An arginine, long and positively charged, sits on a strand of the target among methionine, valine and other nonpolar side chains. The target is a Gnk2-homologous domain-containing protein from Arabis nemorensis, and the binder is a helical miniprotein of 94 residues.

Target sequence: MIDYENTFSMQNPNNVSEDTKSFNKKAMDFLHKLVLKALIPDGIYVVDYAAGEERLGENKLYAMVQCAKITGKCKACLESAIKELSKCCGGKQGARVVLGISCNLRYELYPFLSK

Starting binder sequence: SLEEFEEAVEKQIDELSLDQLKNIFLMLIVELVKKIKDKKKIIEEVYYILDKIENKEDVEKLMKIVDKLKDYVPKRSIEFLKRILKKIEKKLEQ

Folding the sequences together gives this model.
């Protein structure tokens, strides 16, 4: 069960310097790629998780997605989180969206992932 | 349910990466504080500390936040949050 009423979003207040529509599309496309990667079985059965980086023009985008498997519909949860991200945070250098204990995602233009 | 999620995490907690543990901790905080008046400030403080977490001192900051929640959330969940923080601390020492 996805808890849409318990949503937290937080943005990096800095705007991107490039065209907002182009940046947003590229960032959302990368997050969708990570969603598909997260669904690939990897021996971790408590969460679906994927992280990565991708060059977007002069910037390097770092991102992660995670979903608690108990949610039962992780693709739908993460796609809903991407929609929420585009509502709250378009054109920002970073954002994080959390849908309760169901799923979360984050992107930034700096490396925030652990080794 | 929250209990089901916590039980599932416990069964695999030693196999989770630092980033997975940090994200699980944040998700639990968001759920547990959902009815607290100042929930946004609490979540933002946790997020900031997790983003820059490097050592035991940073984990202790999160432990203090968890202790402040003891009057608002079940004792089982307080204990589980602390268990996750100890695993995070161990990962930071590696």
């Amino acid at each position: 069960m996805i808890d849409y009423e318990n949503t937290f979003s937080m943005q990096n207040p800095n705007n991107v310097s490039e065209d907002t529509k182009s940046f947003n599309k590229k960032a959302m496309d990368f997050l969708h790629k990570l969603v598909l990667k997260a669904l690939i079985p990897d021996g971790i059965y408590v969460v679906d998780y994927a992280a990565g980086e991708e060059r977007l023009g002069e910037n390097k985008l770092y991102a992660m997605v995670q979903c608690a498997k108990i949610t039962g519909k992780c693709k739908a949860c993460l796609e809903s989180a991407i929609k929420e991200l585009s509502k709250c945070c378009g054109g920002k250098q970073g954002a994080r969206v959390v849908l309760g204990i169901s799923c979360n995602l984050r992107y930034e233009l700096y490396p925030f992932l652990s080794k | 349910s929250l209990e089901e999620f916590e039980e599932a995490v416990e069964k695999q907690i030693d196999e989770l990466s630092l980033d997975q543990l940090k994200n699980i901790f944040l998700m639990l905080i968001v759920e547990l504080v959902k009815k607290i008046k100042d929930k946004k400030k609490i979540i933002e403080e946790v997020y900031y500390i997790l983003d820059k977490i490097e050592n035991k001192e940073d984990v202790e900051k999160l432990m203090k936040i968890v202790d402040k929640l003891k009057d608002y959330v079940p004792k089982r969940s307080i204990e589980f949050l602390k268990r996750i923080l100890k695993k995070i601390e161990k990962k930071l020492e590696q």

All structures here are predicted, and each effect comes from comparing computed interfaces, not from measurement.

That arginine is the target's Arg96, with Arg106 nearby. The binder's second helix lies across the target's strands, its first meets the loop from Gly43 to Val46, and its third faces Phe8, Met10 and the arginines. Every mutation is in the binder, and each candidate is built on and compared with the template, the best design so far.

Ile24Leu + Tyr47Asp seems, in the prediction, to leave affinity intact. On the third helix, Tyr47 lies against the target's Met10, Arg96 and Arg106 and hydrogen-bonds to Arg106 and Glu108. Aspartate keeps the Met10 contact and trades the rest for a salt bridge with Arg96, while Leu24 only grazes the target's Val47. Gains and losses may cancel, and the starting design remains the template.

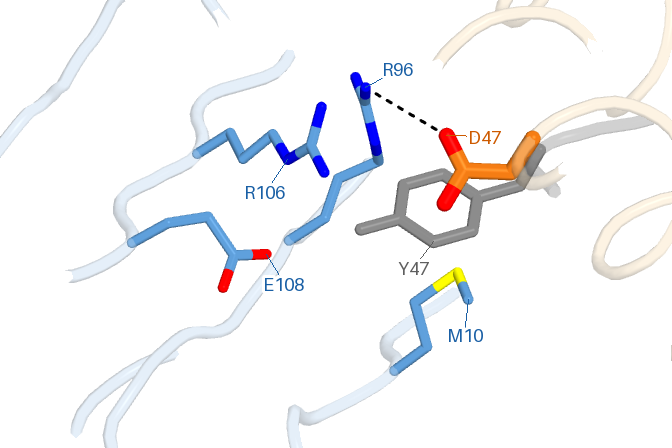
Tyr47Asp beside the target's Met10, Arg96, Arg106 and Glu108, with the old side chain gray, the new one orange and target residues blue. Dashes in these pictures mark polar contacts in a single prediction; the description keeps to bonds found in a majority of the models.

Predicted binding verdict, Lys11Arg in the binder: steady. Both residues merely brush the target's Tyr45 from the first helix. Exchanging one long positive side chain for another at the rim changes little, and lysine stays.

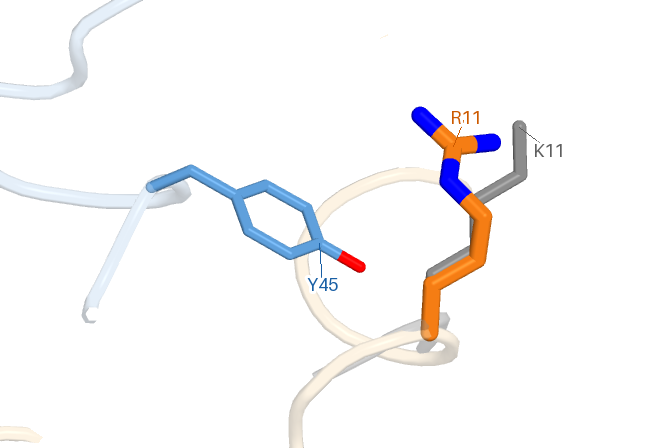
Lys11Arg next to the target's Tyr45.

Once Gln12Asn + Glu31Tyr is in the sequence, affinity is expected to be about the same. Gln12 hydrogen-bonds to the target backbone at Gly43, Tyr45 and Val46; asparagine, a carbon shorter, just rests on Val46. On the second helix, Tyr31 keeps the contact with the target's Ile101 and gives up a hydrogen bond to Asn6, but removes a negative charge near Asp3. The binder's Gln20 and Asn23 also gain hydrogen bonds to the target's Gln66. A loss at 12 may be masking a gain at 31, but neither mutation is kept.

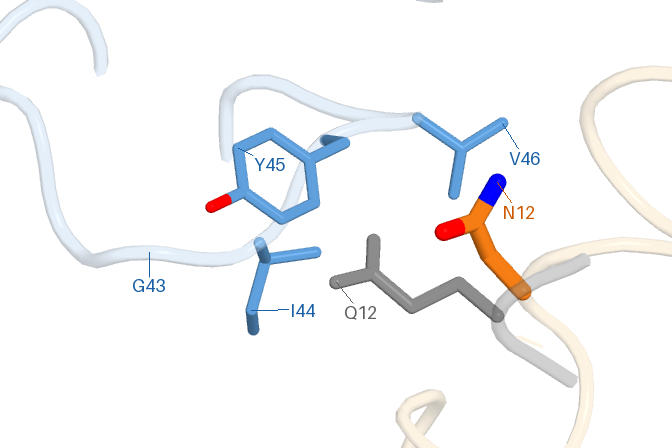
Gln12Asn with the target's Gly43, Ile44, Tyr45 and Val46.

Asp19Asn seems to enhance predicted affinity. This position, early in the second helix, meets Leu113 and Ser114 near the target's C-terminus. Asparagine keeps the packing and the hydrogen bond to the Ser114 backbone, though not the one to its side chain, and the binder's Asn23 gains a bond to the target's Asn104. A neutral amide plausibly costs less to shield from water than a carboxylate does. This candidate becomes the template.

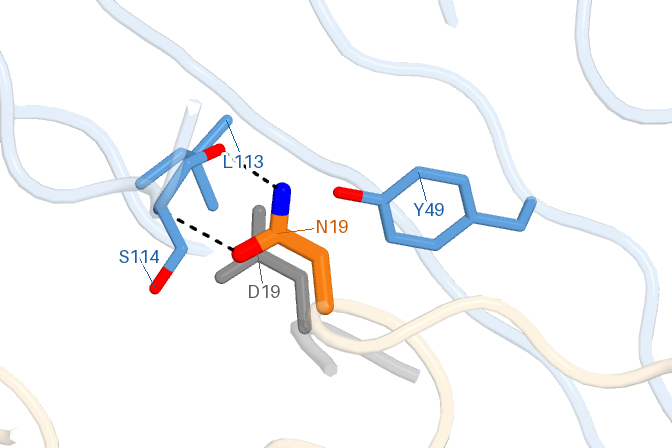
Asp19Asn among the target's Tyr49, Leu113 and Ser114.

Predicted binding verdict, Leu16His + Lys34Asn + Tyr47Phe in the binder: greatly worsened. In the binder's loops, His16 touches the target's Ile44 as well as Val46, and Asn34 stays against Asn6. Phe47 still lies on both target arginines. Elsewhere, Gln12 loses its hydrogen bond to the target's Val46 backbone, and Asn23 its bond to Asn104. These shifts hardly explain so large a drop, and no single mutation can be blamed. The template stands.

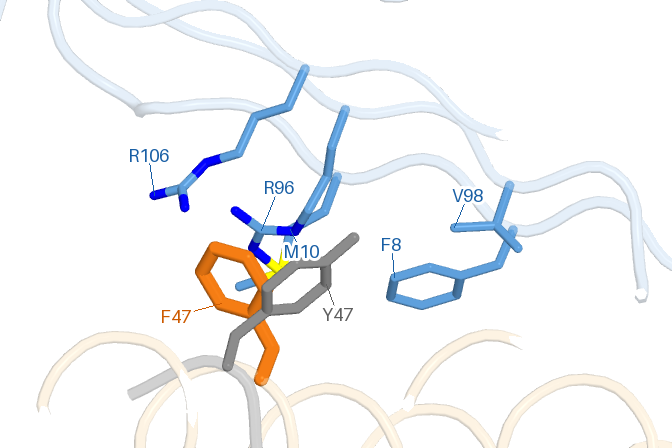
Tyr47Phe with the target's Phe8, Met10, Arg96, Val98 and Arg106.

Once Glu15Arg + Leu18Gly is in the sequence, affinity is predicted to be lower. Where Glu15 hardly reaches the target's Ile44, arginine leans on it and hydrogen-bonds to the Gly43 backbone. Gly18, however, loses leucine's contact with the target's Ser114. Glycine also tends to loosen a helix, which may outweigh the new bond. Both mutations are dropped.

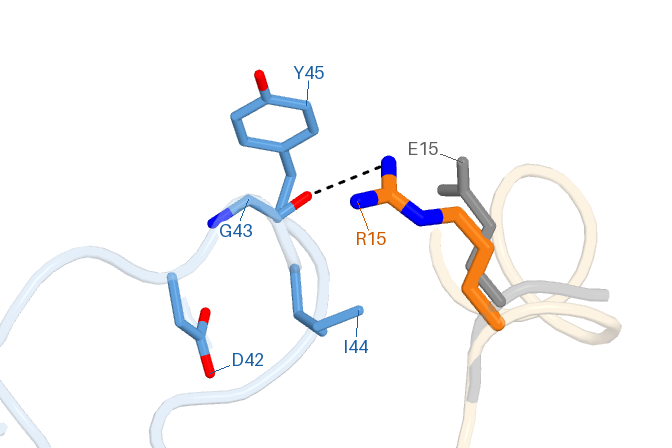
Glu15Arg near the target's Asp42, Gly43, Ile44 and Tyr45.

Asn19Tyr + Lys22Phe seems to diminish predicted affinity sharply. Asn19 and Lys22, a helical turn apart, both hydrogen-bond to the target's Ser114. Tyr19 lies against Phe112 and Leu113 instead, Phe22 finds no lasting partner, and the binder's Leu18 also leaves Ser114. The target's tail probably needs well-placed polar groups that these rings cannot supply. The template is retained.

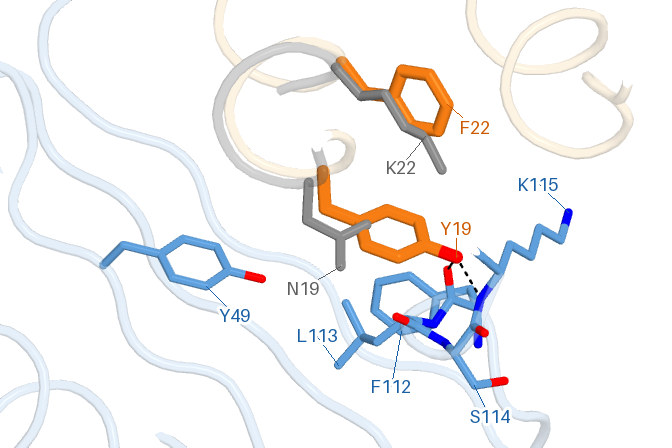
Asn19Tyr + Lys22Phe by the target's Tyr49, Phe112, Leu113, Ser114 and Lys115.

Predicted binding verdict, Glu31Ala + Ile43Ala + Ile53Lys in the binder: worsened. Ala31 removes the charge near the target's Asp3, but scarcely reaches Asn6 or Ile101. Ala43 still meets the target's Phe8 with a smaller side chain, and Lys53, in a loop, loses a faint contact with Ser114. Thinner packing is a possible cause, and none of these is kept.

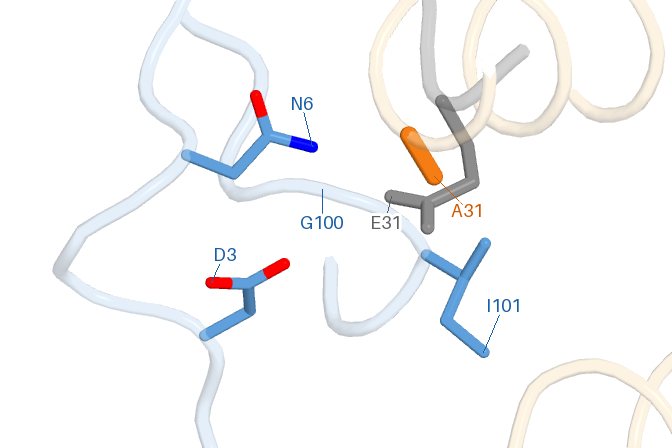
Glu31Ala facing the target's Asp3, Asn6, Gly100 and Ile101.

Once Leu16Ile + Glu31Leu is in the sequence, affinity is expected to fall. Ile16 sits on the target's Val46 as leucine does. Leu31 keeps the Ile101 contact and sheds both the charge and the hydrogen bond to Asn6. The binder's Gln20 gains a bond to the target's Gln66, while Asn23 loses its bond to Asn104. The contacts give no clear cause, but removing the charge at 31 evidently guarantees no gain. The template is unchanged.

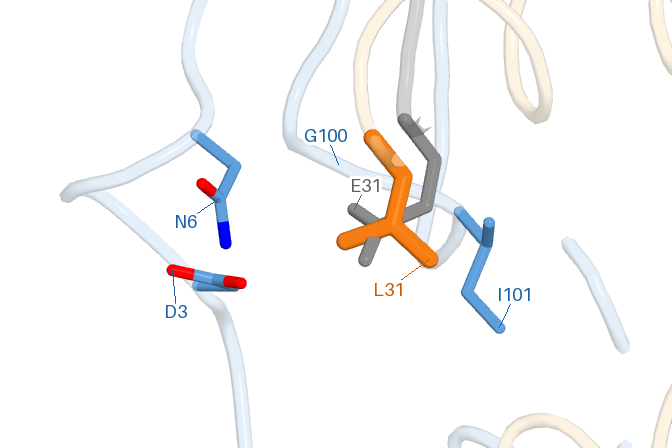
Glu31Leu with the target's Asp3, Asn6, Gly100 and Ile101.

Ala8Asp + Val30Leu + Asp51Gly seems to diminish affinity in the model. Asp8 brings a charge against the target's nonpolar Val46. Leu30, on the second helix, extends beyond the target's Val98 to Asn6 and Gly100. Gly51 forfeits the salt bridge from the third helix to the target's Arg106. The lost ion pair or the awkward new charge could outweigh the wider packing, and the candidate is set aside.

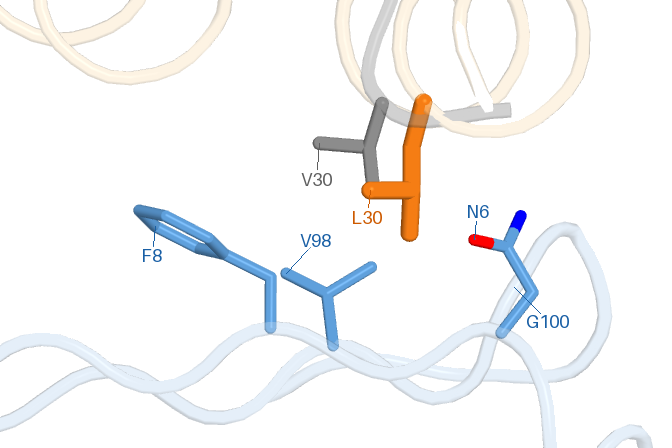
Val30Leu among the target's Asn6, Phe8, Val98 and Gly100.

Predicted binding verdict, Lys34Arg + Lys87Glu in the binder: improved. From the loop after the second helix, Arg34 keeps lysine's contact with the target's Asn6 and adds a salt bridge to Asp3, although Glu31 loses its bond to Asn6. Position 87, on the fifth helix, stays clear of the target. The salt bridge is an appealing explanation, but an indirect effect of Glu87 cannot be excluded. Both enter the template.

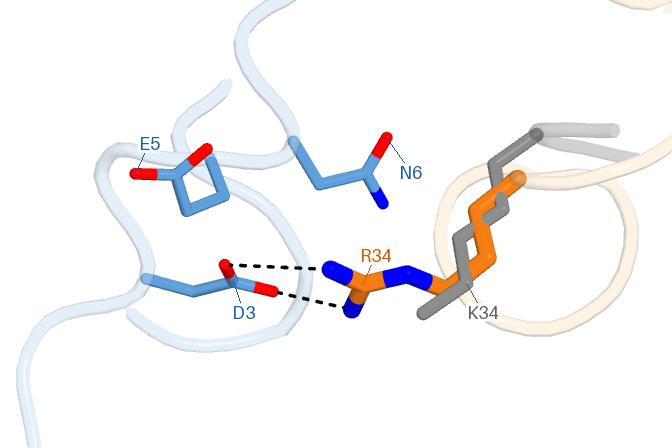
Lys34Arg beside the target's Asp3, Glu5 and Asn6.

Once Val9Ile + Glu31Tyr + Tyr47Ala is in the sequence, affinity is predicted to be higher. Ile9 offers the target's Val46 a slightly larger nonpolar surface. Tyr31 lies on Ile101 with no charge to repel Asp3. Ala47 touches Met10, where tyrosine in the template leans on Phe8 and Arg96. As in the earlier Tyr31 candidate, the binder's Gln20 and Asn23 hydrogen-bond to the target's Gln66, so the second helix may be seated better. The gain comes even though Arg34 loses its salt bridge. All three mutations carry forward.

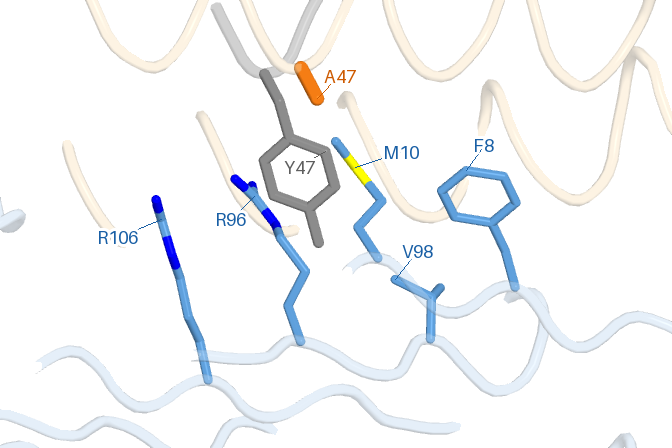
Tyr47Ala with the target's Phe8, Met10, Arg96, Val98 and Arg106.

Lys22Val + Met27Asn + Asp51Met seems to diminish computed affinity. Met27, midway along the second helix, spreads over the target's Val98 and Ile101 through Asn104. Asparagine covers less of that surface, although it hydrogen-bonds to Asn104 and the backbone of Gly100 and Cys103. Val22 loses the bond to the target's Ser114, and Met51 replaces salt bridges to Arg96 and Arg106 with simple packing on Arg106. The new bonds apparently fail to repay these losses, so the template holds.

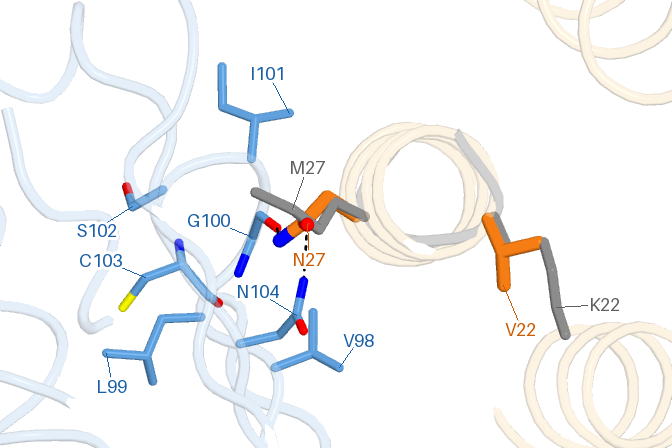
Met27Asn + Lys22Val, shown with the target's stretch from Val98 to Asn104.

Predicted binding verdict, Tyr31Phe in the binder: steady. Either ring rests on the target's Ile101, and this lone mutation suggests that the hydroxyl contributes little. Tyrosine remains in the template.

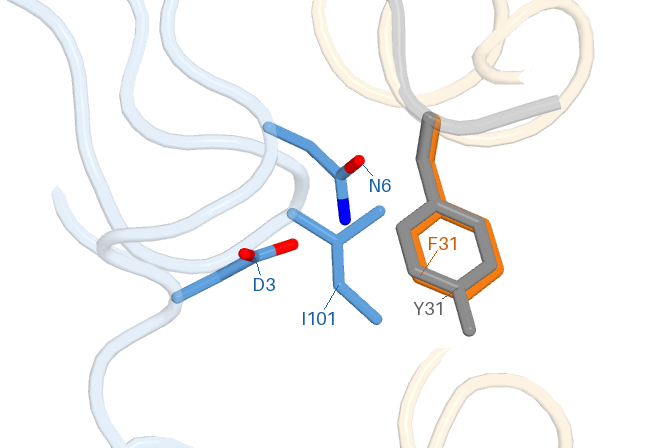
Tyr31Phe near the target's Asp3, Asn6 and Ile101.

Once Gln12Tyr + Ala47Tyr is in the sequence, affinity is expected to be lower. Tyr12 lies on the target's Tyr45 and Val46 but makes none of glutamine's backbone hydrogen bonds. The restored Tyr47 contacts both target arginines and hydrogen-bonds to Arg106, while the binder's Asp51 loses its salt bridge to Arg96. The ring may be competing with Asp51 for that arginine, though either mutation could cause the decline. Neither is kept.

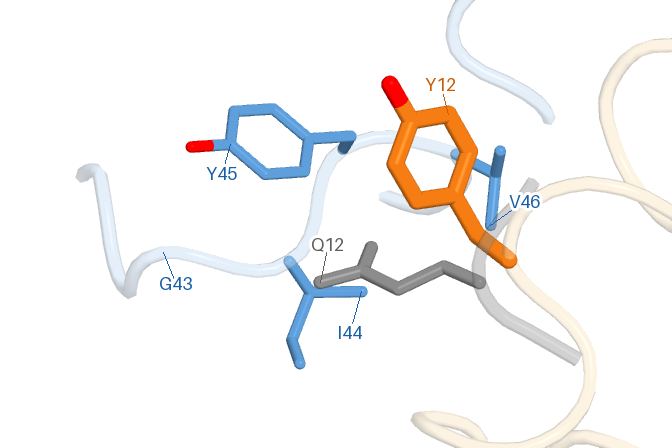
Gln12Tyr against the target's Gly43, Ile44, Tyr45 and Val46.

Leu2Ile + Lys40Ala seems to leave predicted affinity intact. At the start of the first helix, Ile2 settles more firmly on the target's Ile101, while position 40 on the third helix only skims Phe8 with either residue. These edge positions appear tolerant, and the template stays as it is.

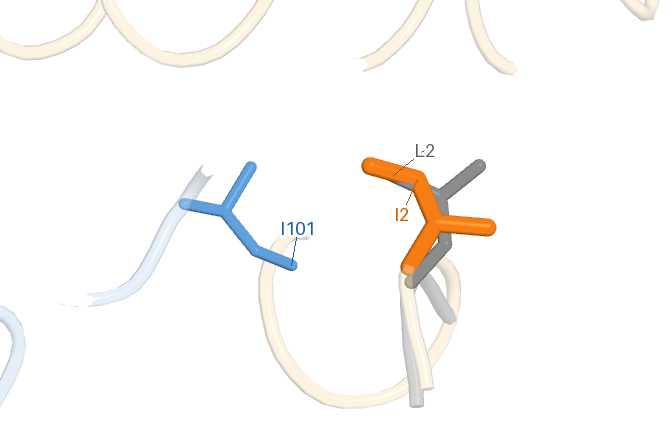
Leu2Ile next to the target's Ile101.

The best design overall carries Val9Ile + Asp19Asn + Glu31Tyr + Lys34Arg + Tyr47Ala + Lys87Glu. It is predicted to bind far better than the starting design, with a confidently modelled interface.

Final binder sequence: SLEEFEEAIEKQIDELSLNQLKNIFLMLIVYLVRKIKDKKKIIEEVAYILDKIENKEDVEKLMKIVDKLKDYVPKRSIEFLKRILKEIEKKLEQ

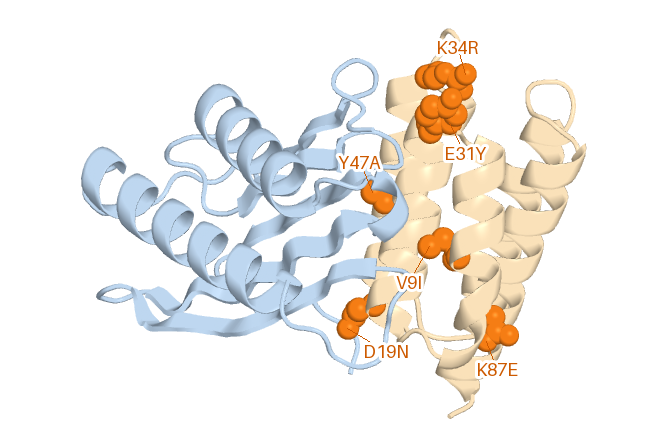
The final complex, with the target pale blue, the binder pale orange and the side chains that differ from the start as orange spheres.

For this target, the predictions favor a binder with nonpolar contacts framed by well-placed polar groups. The second helix carries much of the interface, with Met27 and Val30 over the target's Val98 region, an aromatic ring at 31 on Ile101, and Gln20 and Asn23 bonded to Gln66. The clearest single preference is for neutral asparagine over aspartate at binder position 19, which joins Lys22 in holding the target's Ser114.

With less certainty, because the mutations come in groups, the predictions favor isoleucine at binder position 9 on the target's Val46, glutamine at 12 to reach that loop's backbone, and arginine at 34 by Asn6. On the third helix they favor a small residue at 47 over the target's Met10 and aspartate at 51 to pair with Arg96 and Arg106. They discourage rings in place of the hydrogen-bonding residues at 12, 19 and 22, glycine at helical contacts, shortening Met27, and removing the negative charge that faces the target's arginines.